# A nanobody against a Terrabacter nucleoside deaminase

The starting nanobody sat across a helix of its target, a nucleoside deaminase from Terrabacter, and reached onto the neighbouring strands and loop.

Target sequence: MTVKPSAGSDSDRDMLAVALDEARAGLAEGGIPIGGALFAADGTLLGRGRNRRVQEDDPSIHGETDAFRKAGRQRSYRGTTMVTTLSPCWYCSGLIRQFGISRLVIGESRTFTGGHDWLADDAGVEVVLLDDPDCVRMMTDFIAARPDLWNEDIGVD

Starting nanobody: QVQLQESGGGLVQAGGSLRLSCAASGRIALIAALGWFRQAPGKEREFVAAIILANGRTKYVDSVKGRFTISRDNSKNTVYLEMNSLKPEDTAVYYCGAQRPNLEDEIYEDEFDYWGQGTQVTVSS

Folding the sequences together gives this model.
């Protein structure tokens, strides 16, 4: 089933703002403007990060994986929320499923749709798709300006 | 909004100890650090100590190092200030404050935006 946009909660929007700040910092550095953050069940920020393909010359560092590593080792990810400015790609979706992250808050899925329907349908992840216009515009403008860099990051020739 | 609830203030003799508590509730994603500030009569509010909720990293003003300890509980939304070897100059209203997340993951004393009502600590000589 396709996850539909919703307004989300005030807390969901607060979480997205953290990820969006990371995305904007990444853009200012010349990188791909995708940000992420991981929050504990009580809403406490555990870690935040951004795509660093360009900044660290490492295509494995996406917003989600950077936030995950910056959160440090947790005993359990049950009850945590991963927030990302863009629908998580296939391996970031796999990370969310592998570690039992309970909730996923997504800024937008218009410029890219990864594995969030699979997470909702098959892994029981609560998915909130905010369809945030700032996230959409930022990625749309980036893709128009740097299509080769974006295609490289999503494995398209 | 963020709500901050302090407790634990009181009157104590010099050399004594007190433990302050601050519980945060509401929109917890708006905060990354909790800390304590104090204001003595006729003085400006000054930073005392803070802790980053995610990782437990702390910052203290020099005048309380070795005497005060800030810590967090397992839920990470309540912090404590253990105040030992109290001196009359520690007398003040103590305020719990909260700082929003920032890109540096740093405690910046001028970025605390949410405040509790304050609790009086009085140290008699």
């Amino acid at each position: 089933m396709t996850v539909k946009p919703s307004a989300g909660s005030d807390s969901d929007r607060d979480m997205l703002a953290v990820a969006l700040d990371e995305a904007r910092a990444g853009l200012a550095e010349g990188g791909i403007p995708i940000g992420g953050a991981l929050f504990a069940a009580d809403g406490t920020l555990l870690g935040r990060g951004r795509n660093r393909r360009v900044q660290e010359d490492d295509p494995s560092i996406h917003g989600e994986t950077d936030a995950f590593r910056k959160a440090g080792r947790q005993r359990s990810y049950r009850g945590t929320t991963m927030v990302t400015t863009l629908s998580p790609c296939w391996y970031c979706s796999g990370l969310i499923r592998q570690f039992g992250i309970s909730r996923l808050v997504i800024g937008e899925s218009r410029t890219f749709t990864g594995g969030h329907d699979w997470l909702a349908d098959d892994a029981g992840v609560e998915v909130v798709l905010l369809d945030d216009p700032d996230c959409v515009r930022m990625m749309t403008d980036f893709i128009a300006a740097r299509p080769d860099l974006w295609n490289e990051d999503i494995g398209v020739d | 909004q963020v709500q901050l609830q302090e407790s634990g203030g009181g009157l104590v003799q010099a050399g004594g100890s007190l433990r302050l508590s601050c519980a945060a509730s509401g929109r917890i994603a708006l905060i990354a650090a909790l800390g304590w500030f104090r204001q003595a009569p006729g003085k400006e509010r000054e930073f005392v100590a803070a802790i980053i909720l995610a990782n437990g990293r702390t910052k203290y003003v020099d005048s309380v190092k070795g005497r005060f300890t800030i810590s967090r509980d397992n839920s990470k939304n309540t912090v404590y200030l253990e105040m030992n070897s109290l001196k009359p100059e520690d007398t003040a209203v103590y305020y719990c404050g909260a700082q929003r997340p920032n890109l540096e993951d740093e405690i910046y004393e001028d970025e605390f935006d949410y405040w509790g009502q304050g609790t009086q600590v009085t140290v008699s000589s």

Numbering is sequential along each chain and follows no antibody scheme. All structures and effects on binding described here were computed, and none was measured.

In CDR1, R27 lay against target D10 and formed a salt bridge with D14, which A29 and L30 also touched. A29 additionally met target F39, and I28 rested on target G43. From CDR2, A54 reached target L46. In CDR3, P101 covered target V18 and L45, N102 made a backbone hydrogen bond to target R48, and L103 leaned on target E22 and A25.

Each mutant was compared with its parent, the best design up to that point.

## The rim and the CDR3 contact patch

G56D+E104D changed two nanobody residues, in CDR2 and CDR3, that had no lasting contact with the target. Computed binding went up, and this mutant became the parent. Neither aspartate found a steady partner, so the contacts did not explain the gain.

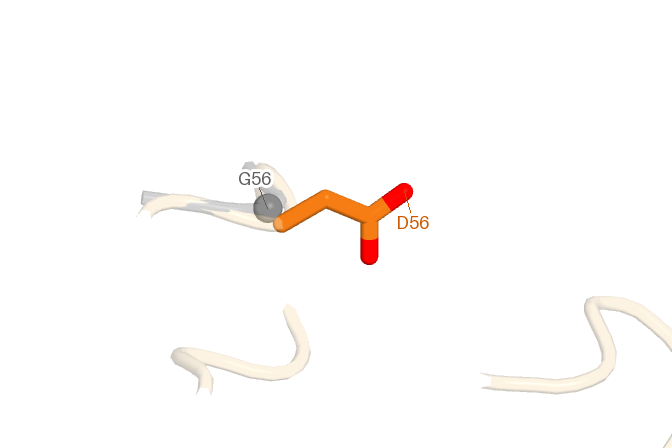
G56D, with no target residue near enough to draw; close-ups show old side chains in gray, new ones in orange and target residues in blue. Dashes in these pictures mark polar contacts in a single prediction; some don't hold up in repeat predictions, and the text doesn't count them.

N102G+L103M replaced the residue bonded to target R48 and the leucine against target E22 and A25. The modelled interaction became much weaker, and the nanobody could no longer be placed reliably. Glycine can still make backbone hydrogen bonds, but its freedom, together with a flexible methionine, may have loosened the loop.

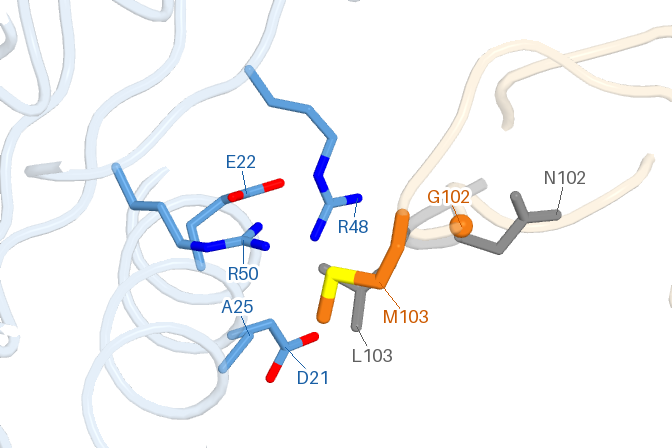
N102G+L103M near target D21, E22, A25, R48 and R50.

P101V+L103S altered the proline over target V18 and L45, along with the same leucine. It was predicted to be deleterious, and the binding mode became uncertain. Valine lacks proline's backbone constraint and serine offers little nonpolar surface, so either could have been responsible.

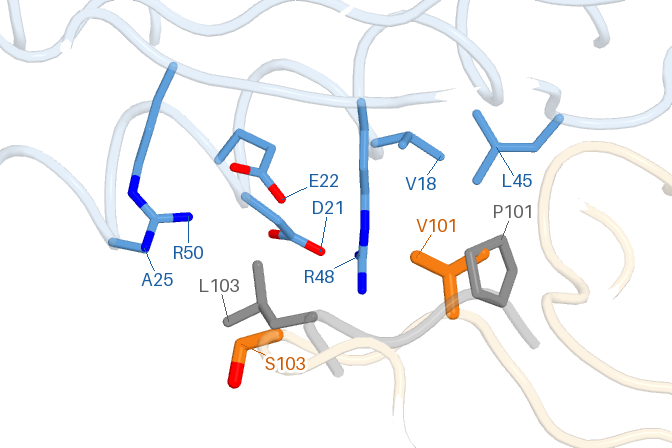
P101V+L103S beside target V18, D21, E22, A25, L45, R48 and R50.

## CDR1 and CDR2 at the helix and the loop

A32D+D56G put a charge into CDR1 and restored the glycine in CDR2, at positions that made no steady target contact. Computed binding fell sharply, with no dependable placement. The starting design had accommodated G56, which cast suspicion on A32D. An aspartate there might have disturbed CDR1 or been repelled by the acidic target.

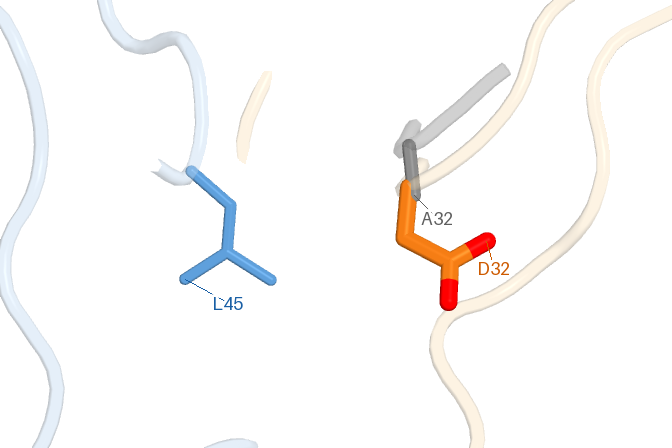
A32D with target L45.

L30R+A54G changed the leucine on target D14 and the alanine on target L46. The modelled interaction grew much stronger, and both mutations were carried forward. R30 still lay against D14, without a salt bridge, while G54 only grazed target T44, L45 and L46.

Elsewhere, R27 gained a salt bridge to target D10 and L103 reached target D21. Nanobody L53 lost its packing against target T44, and N77 its hydrogen bond to the backbone of target D42. Removing the alanine's methyl group may have let the nanobody settle differently, although the arginine's charge could also have helped.

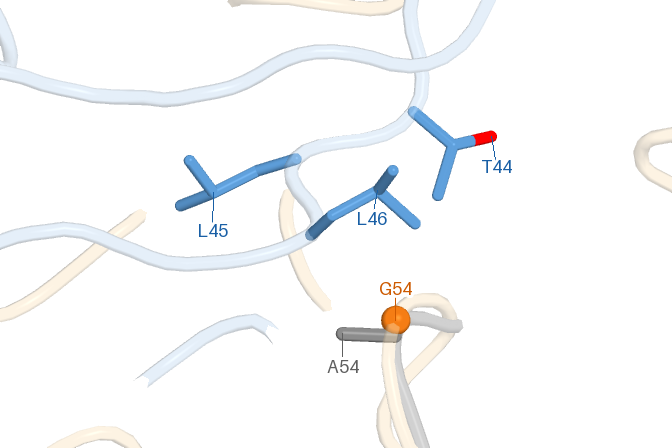
A54G next to target T44, L45 and L46.

## Around the acidic helix

R27A+L53I+L103F replaced the arginine bridging target D10 and D14, a leucine skimming target T44, and the leucine on target D21, E22 and A25. The combination was predicted to be strongly deleterious, and no trustworthy complex emerged. Alanine cannot form salt bridges, and phenylalanine may have fitted the helix poorly, but the three effects could not be separated.

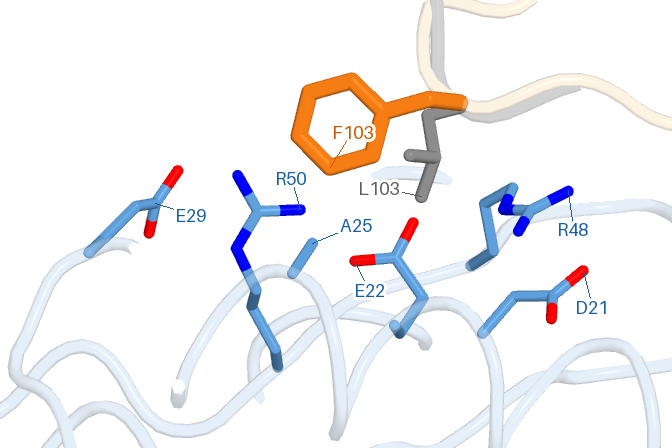
L103F laid onto the parent's pose, near target D21, E22, A25, E29, R48 and R50.

R27Q+A29P changed that arginine and the alanine against target F39. Computed binding dropped steeply, leaving the orientation unresolved. Glutamine is polar but uncharged, while proline removes a backbone NH and could have distorted CDR1.

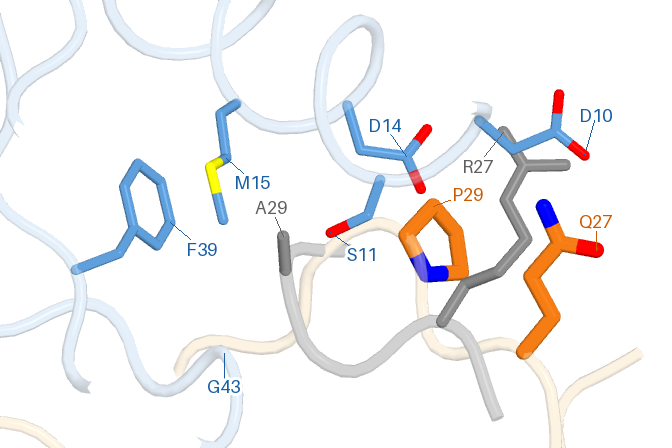
R27Q+A29P laid onto the parent's pose, with target D10, S11, D14, M15, F39 and G43.

R30S+L53R shortened the side chain on target D14 and put an arginine where leucine had brushed target T44. The modelled interaction was far weaker, with no well-defined docking position. Serine may have been too small to cover D14, or the arginine too awkward beside the target loop.

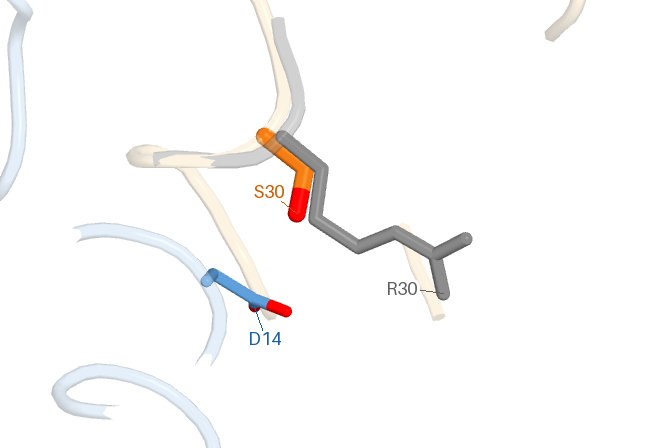
R30S laid onto the parent's pose, beside target D14.

R30L+D56R+D104E restored the leucine at the contact with target D14 and changed two aspartates that had no steady partners. This was predicted to be beneficial, and the mutant took over as parent. L30 lay against D14 again, and neither R56 nor E104 held a target contact. Framework R72, however, gained a salt bridge to target D42 and a hydrogen bond to target T44.

Swapping an acid for a base at position 56 might have suited the acidic target at a distance, though no mutation was isolated. Arginine at position 30 was evidently dispensable, which made A54G the likelier source of the earlier gain.

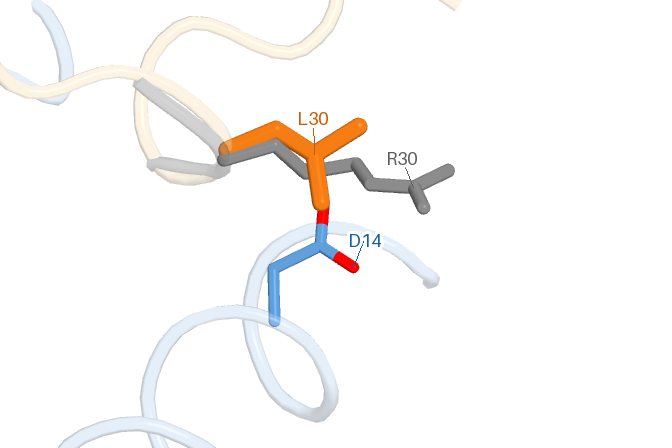
R30L against target D14.

## The middle of CDR1

A29Y+L30N enlarged the alanine on target F39 and made the leucine on target D14 polar. Computed binding went down markedly. Y29 spread over target S11, M15, F39 and G43, and nanobody R72 packed against target T44, but N30 hardly reached D14. More contacts at position 29 were not enough: the tyrosine may have displaced the loop, or the lost cover over D14 may have outweighed them.

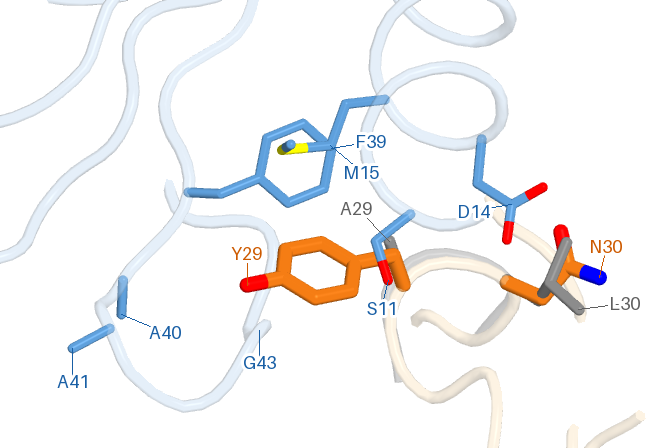
A29Y+L30N among target S11, D14, M15, F39, A40, A41 and G43.

I28V+L30F trimmed the isoleucine on target G43 and made the residue on target D14 aromatic. The pair was predicted to be highly deleterious, and its placement was unreliable. Both residues stayed hydrophobic, which suggested that shape mattered at one or both positions.

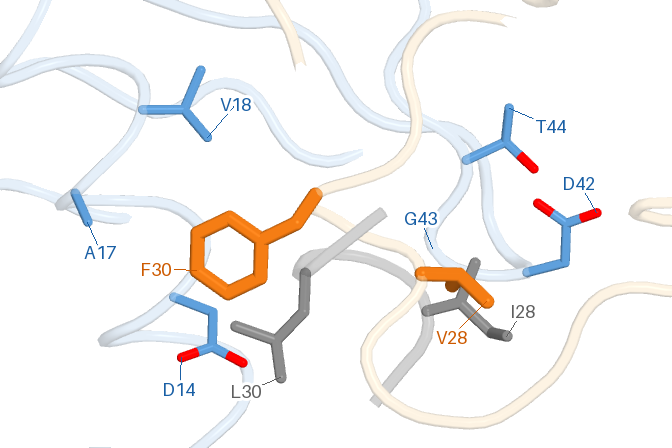
I28V+L30F near target D14, A17, V18, D42, G43 and T44.

## The two ends of the helix and the loop alongside

R27H+P101L replaced the arginine that touched target D10 and paired with D14, plus the proline on target V18 and L45. The modelled interaction weakened greatly, and no clear binding mode remained. Histidine is shorter and mostly neutral, and leucine, like valine earlier, could not restrain the backbone as proline does.

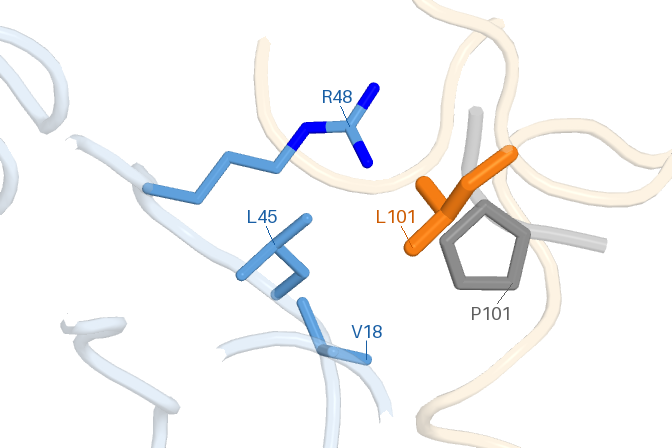
P101L with target V18, L45 and R48.

R27K+I28F+N102I changed the residues facing target D10 and D14, G43, and R48, respectively. Computed binding declined heavily, without a credible docked structure. Lysine kept the charge, so charge at position 27 could not by itself protect this mutant. Arginine's broader hydrogen bonding may have mattered, or either hydrophobic substitution may have done the damage.

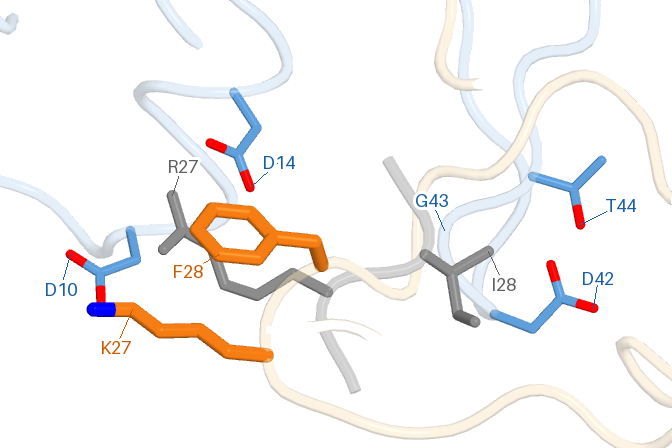
R27K+I28F laid onto the parent's pose, near target D10, D14, D42, G43 and T44.

R27G+N102P removed the side chain paired with target D14 and put proline at the backbone contact with target R48. The predicted effect was severely deleterious, and the nanobody's position was left in doubt. Beyond the missing charge, proline could have bent CDR3 away from its hydrogen bond.

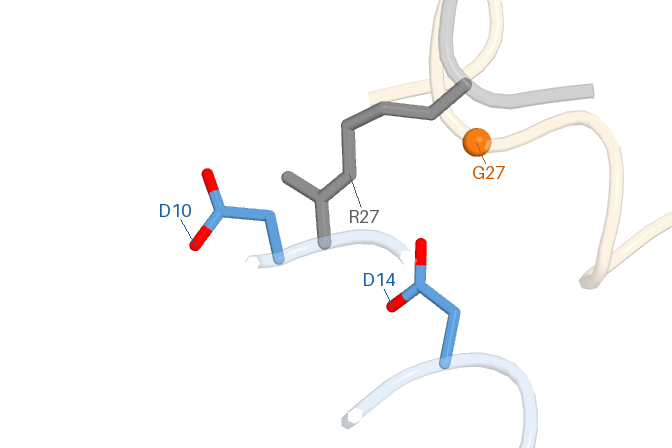
R27G beside target D10 and D14.

R27W+A29T put an aromatic ring in place of the arginine at target D10 and D14, and a branched residue in place of the alanine at target F39. Much weaker binding was computed, again without a settled pose. Tryptophan offers bulk but no countercharge, and threonine may have crowded a close contact.

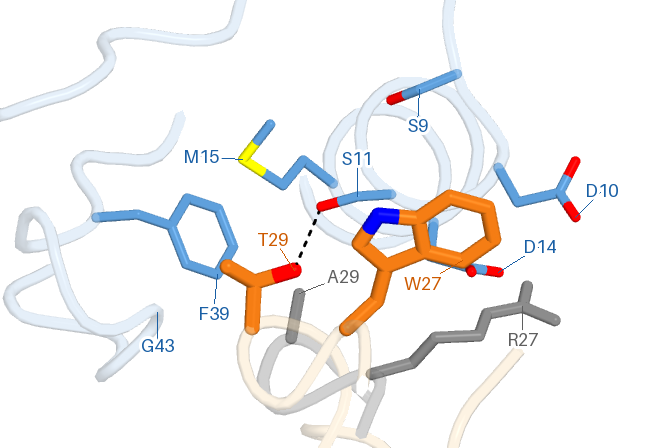
R27W+A29T with target S9, D10, S11, D14, M15, F39 and G43.

L53T+L103I changed the leucine lightly touching target T44 and the one lying on target D21, E22 and A25. The modelled interaction became considerably weaker, and the complex was poorly determined. Both replacements branch next to the backbone, which could have altered loop shape or packing even where hydrophobicity was preserved.

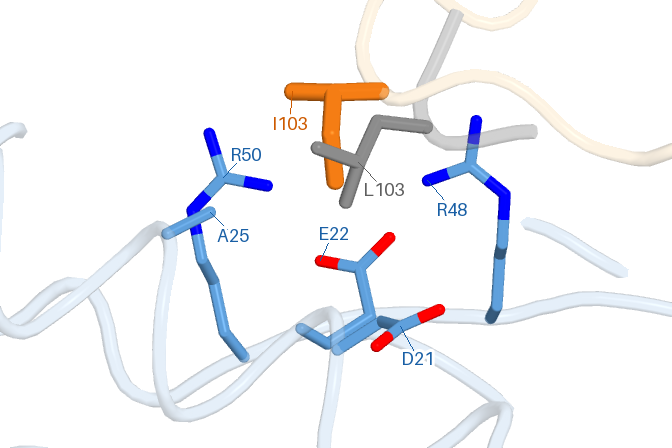
L103I near target D21, E22, A25, R48 and R50.

## The whole interface

The best design overall was the R30L+D56R+D104E mutant, which differed from the start only by A54G+G56R.

Final nanobody: QVQLQESGGGLVQAGGSLRLSCAASGRIALIAALGWFRQAPGKEREFVAAIILGNRRTKYVDSVKGRFTISRDNSKNTVYLEMNSLKPEDTAVYYCGAQRPNLEDEIYEDEFDYWGQGTQVTVSS

Its interface was predicted with confidence, and its computed binding was far stronger than that of the start. Neither changed residue was among its main contacts, so their influence was probably indirect.

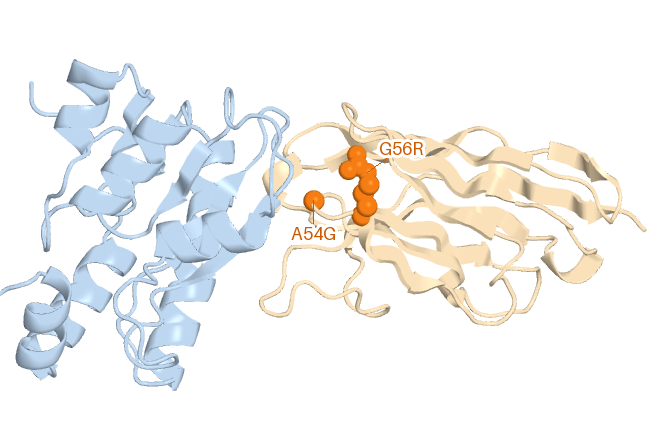
The final complex, with the target in pale blue, the nanobody in pale orange and the side chains that differ from the start as orange spheres.

## What this target wants

The predictions favored a nanobody that gripped the acidic helix at both ends. In CDR1, that meant arginine at 27 for target D10 and D14, isoleucine at 28 on target G43, a small alanine at 29 on target F39, and leucine or arginine at 30 over D14. In CDR3, it meant proline at 101 on target V18 and L45, asparagine at 102 with its backbone bond to target R48, and leucine at 103 on target D21, E22 and A25.

Along the target loop, framework R72 paired with D42, and both R72 and N77 hydrogen-bonded to T44. The favored CDR2 carried glycine at 54 and arginine at 56.

The predictions argued against replacing R27, reshaping CDR3 positions 101 to 103, adding aromatic bulk at 28 to 30, or putting a small polar residue at 30. Mutants carrying A32D or a replacement for L53 also lost computed binding. Because every mutant combined several mutations, these preferences are inferences about each position, best supported where the same pattern recurred.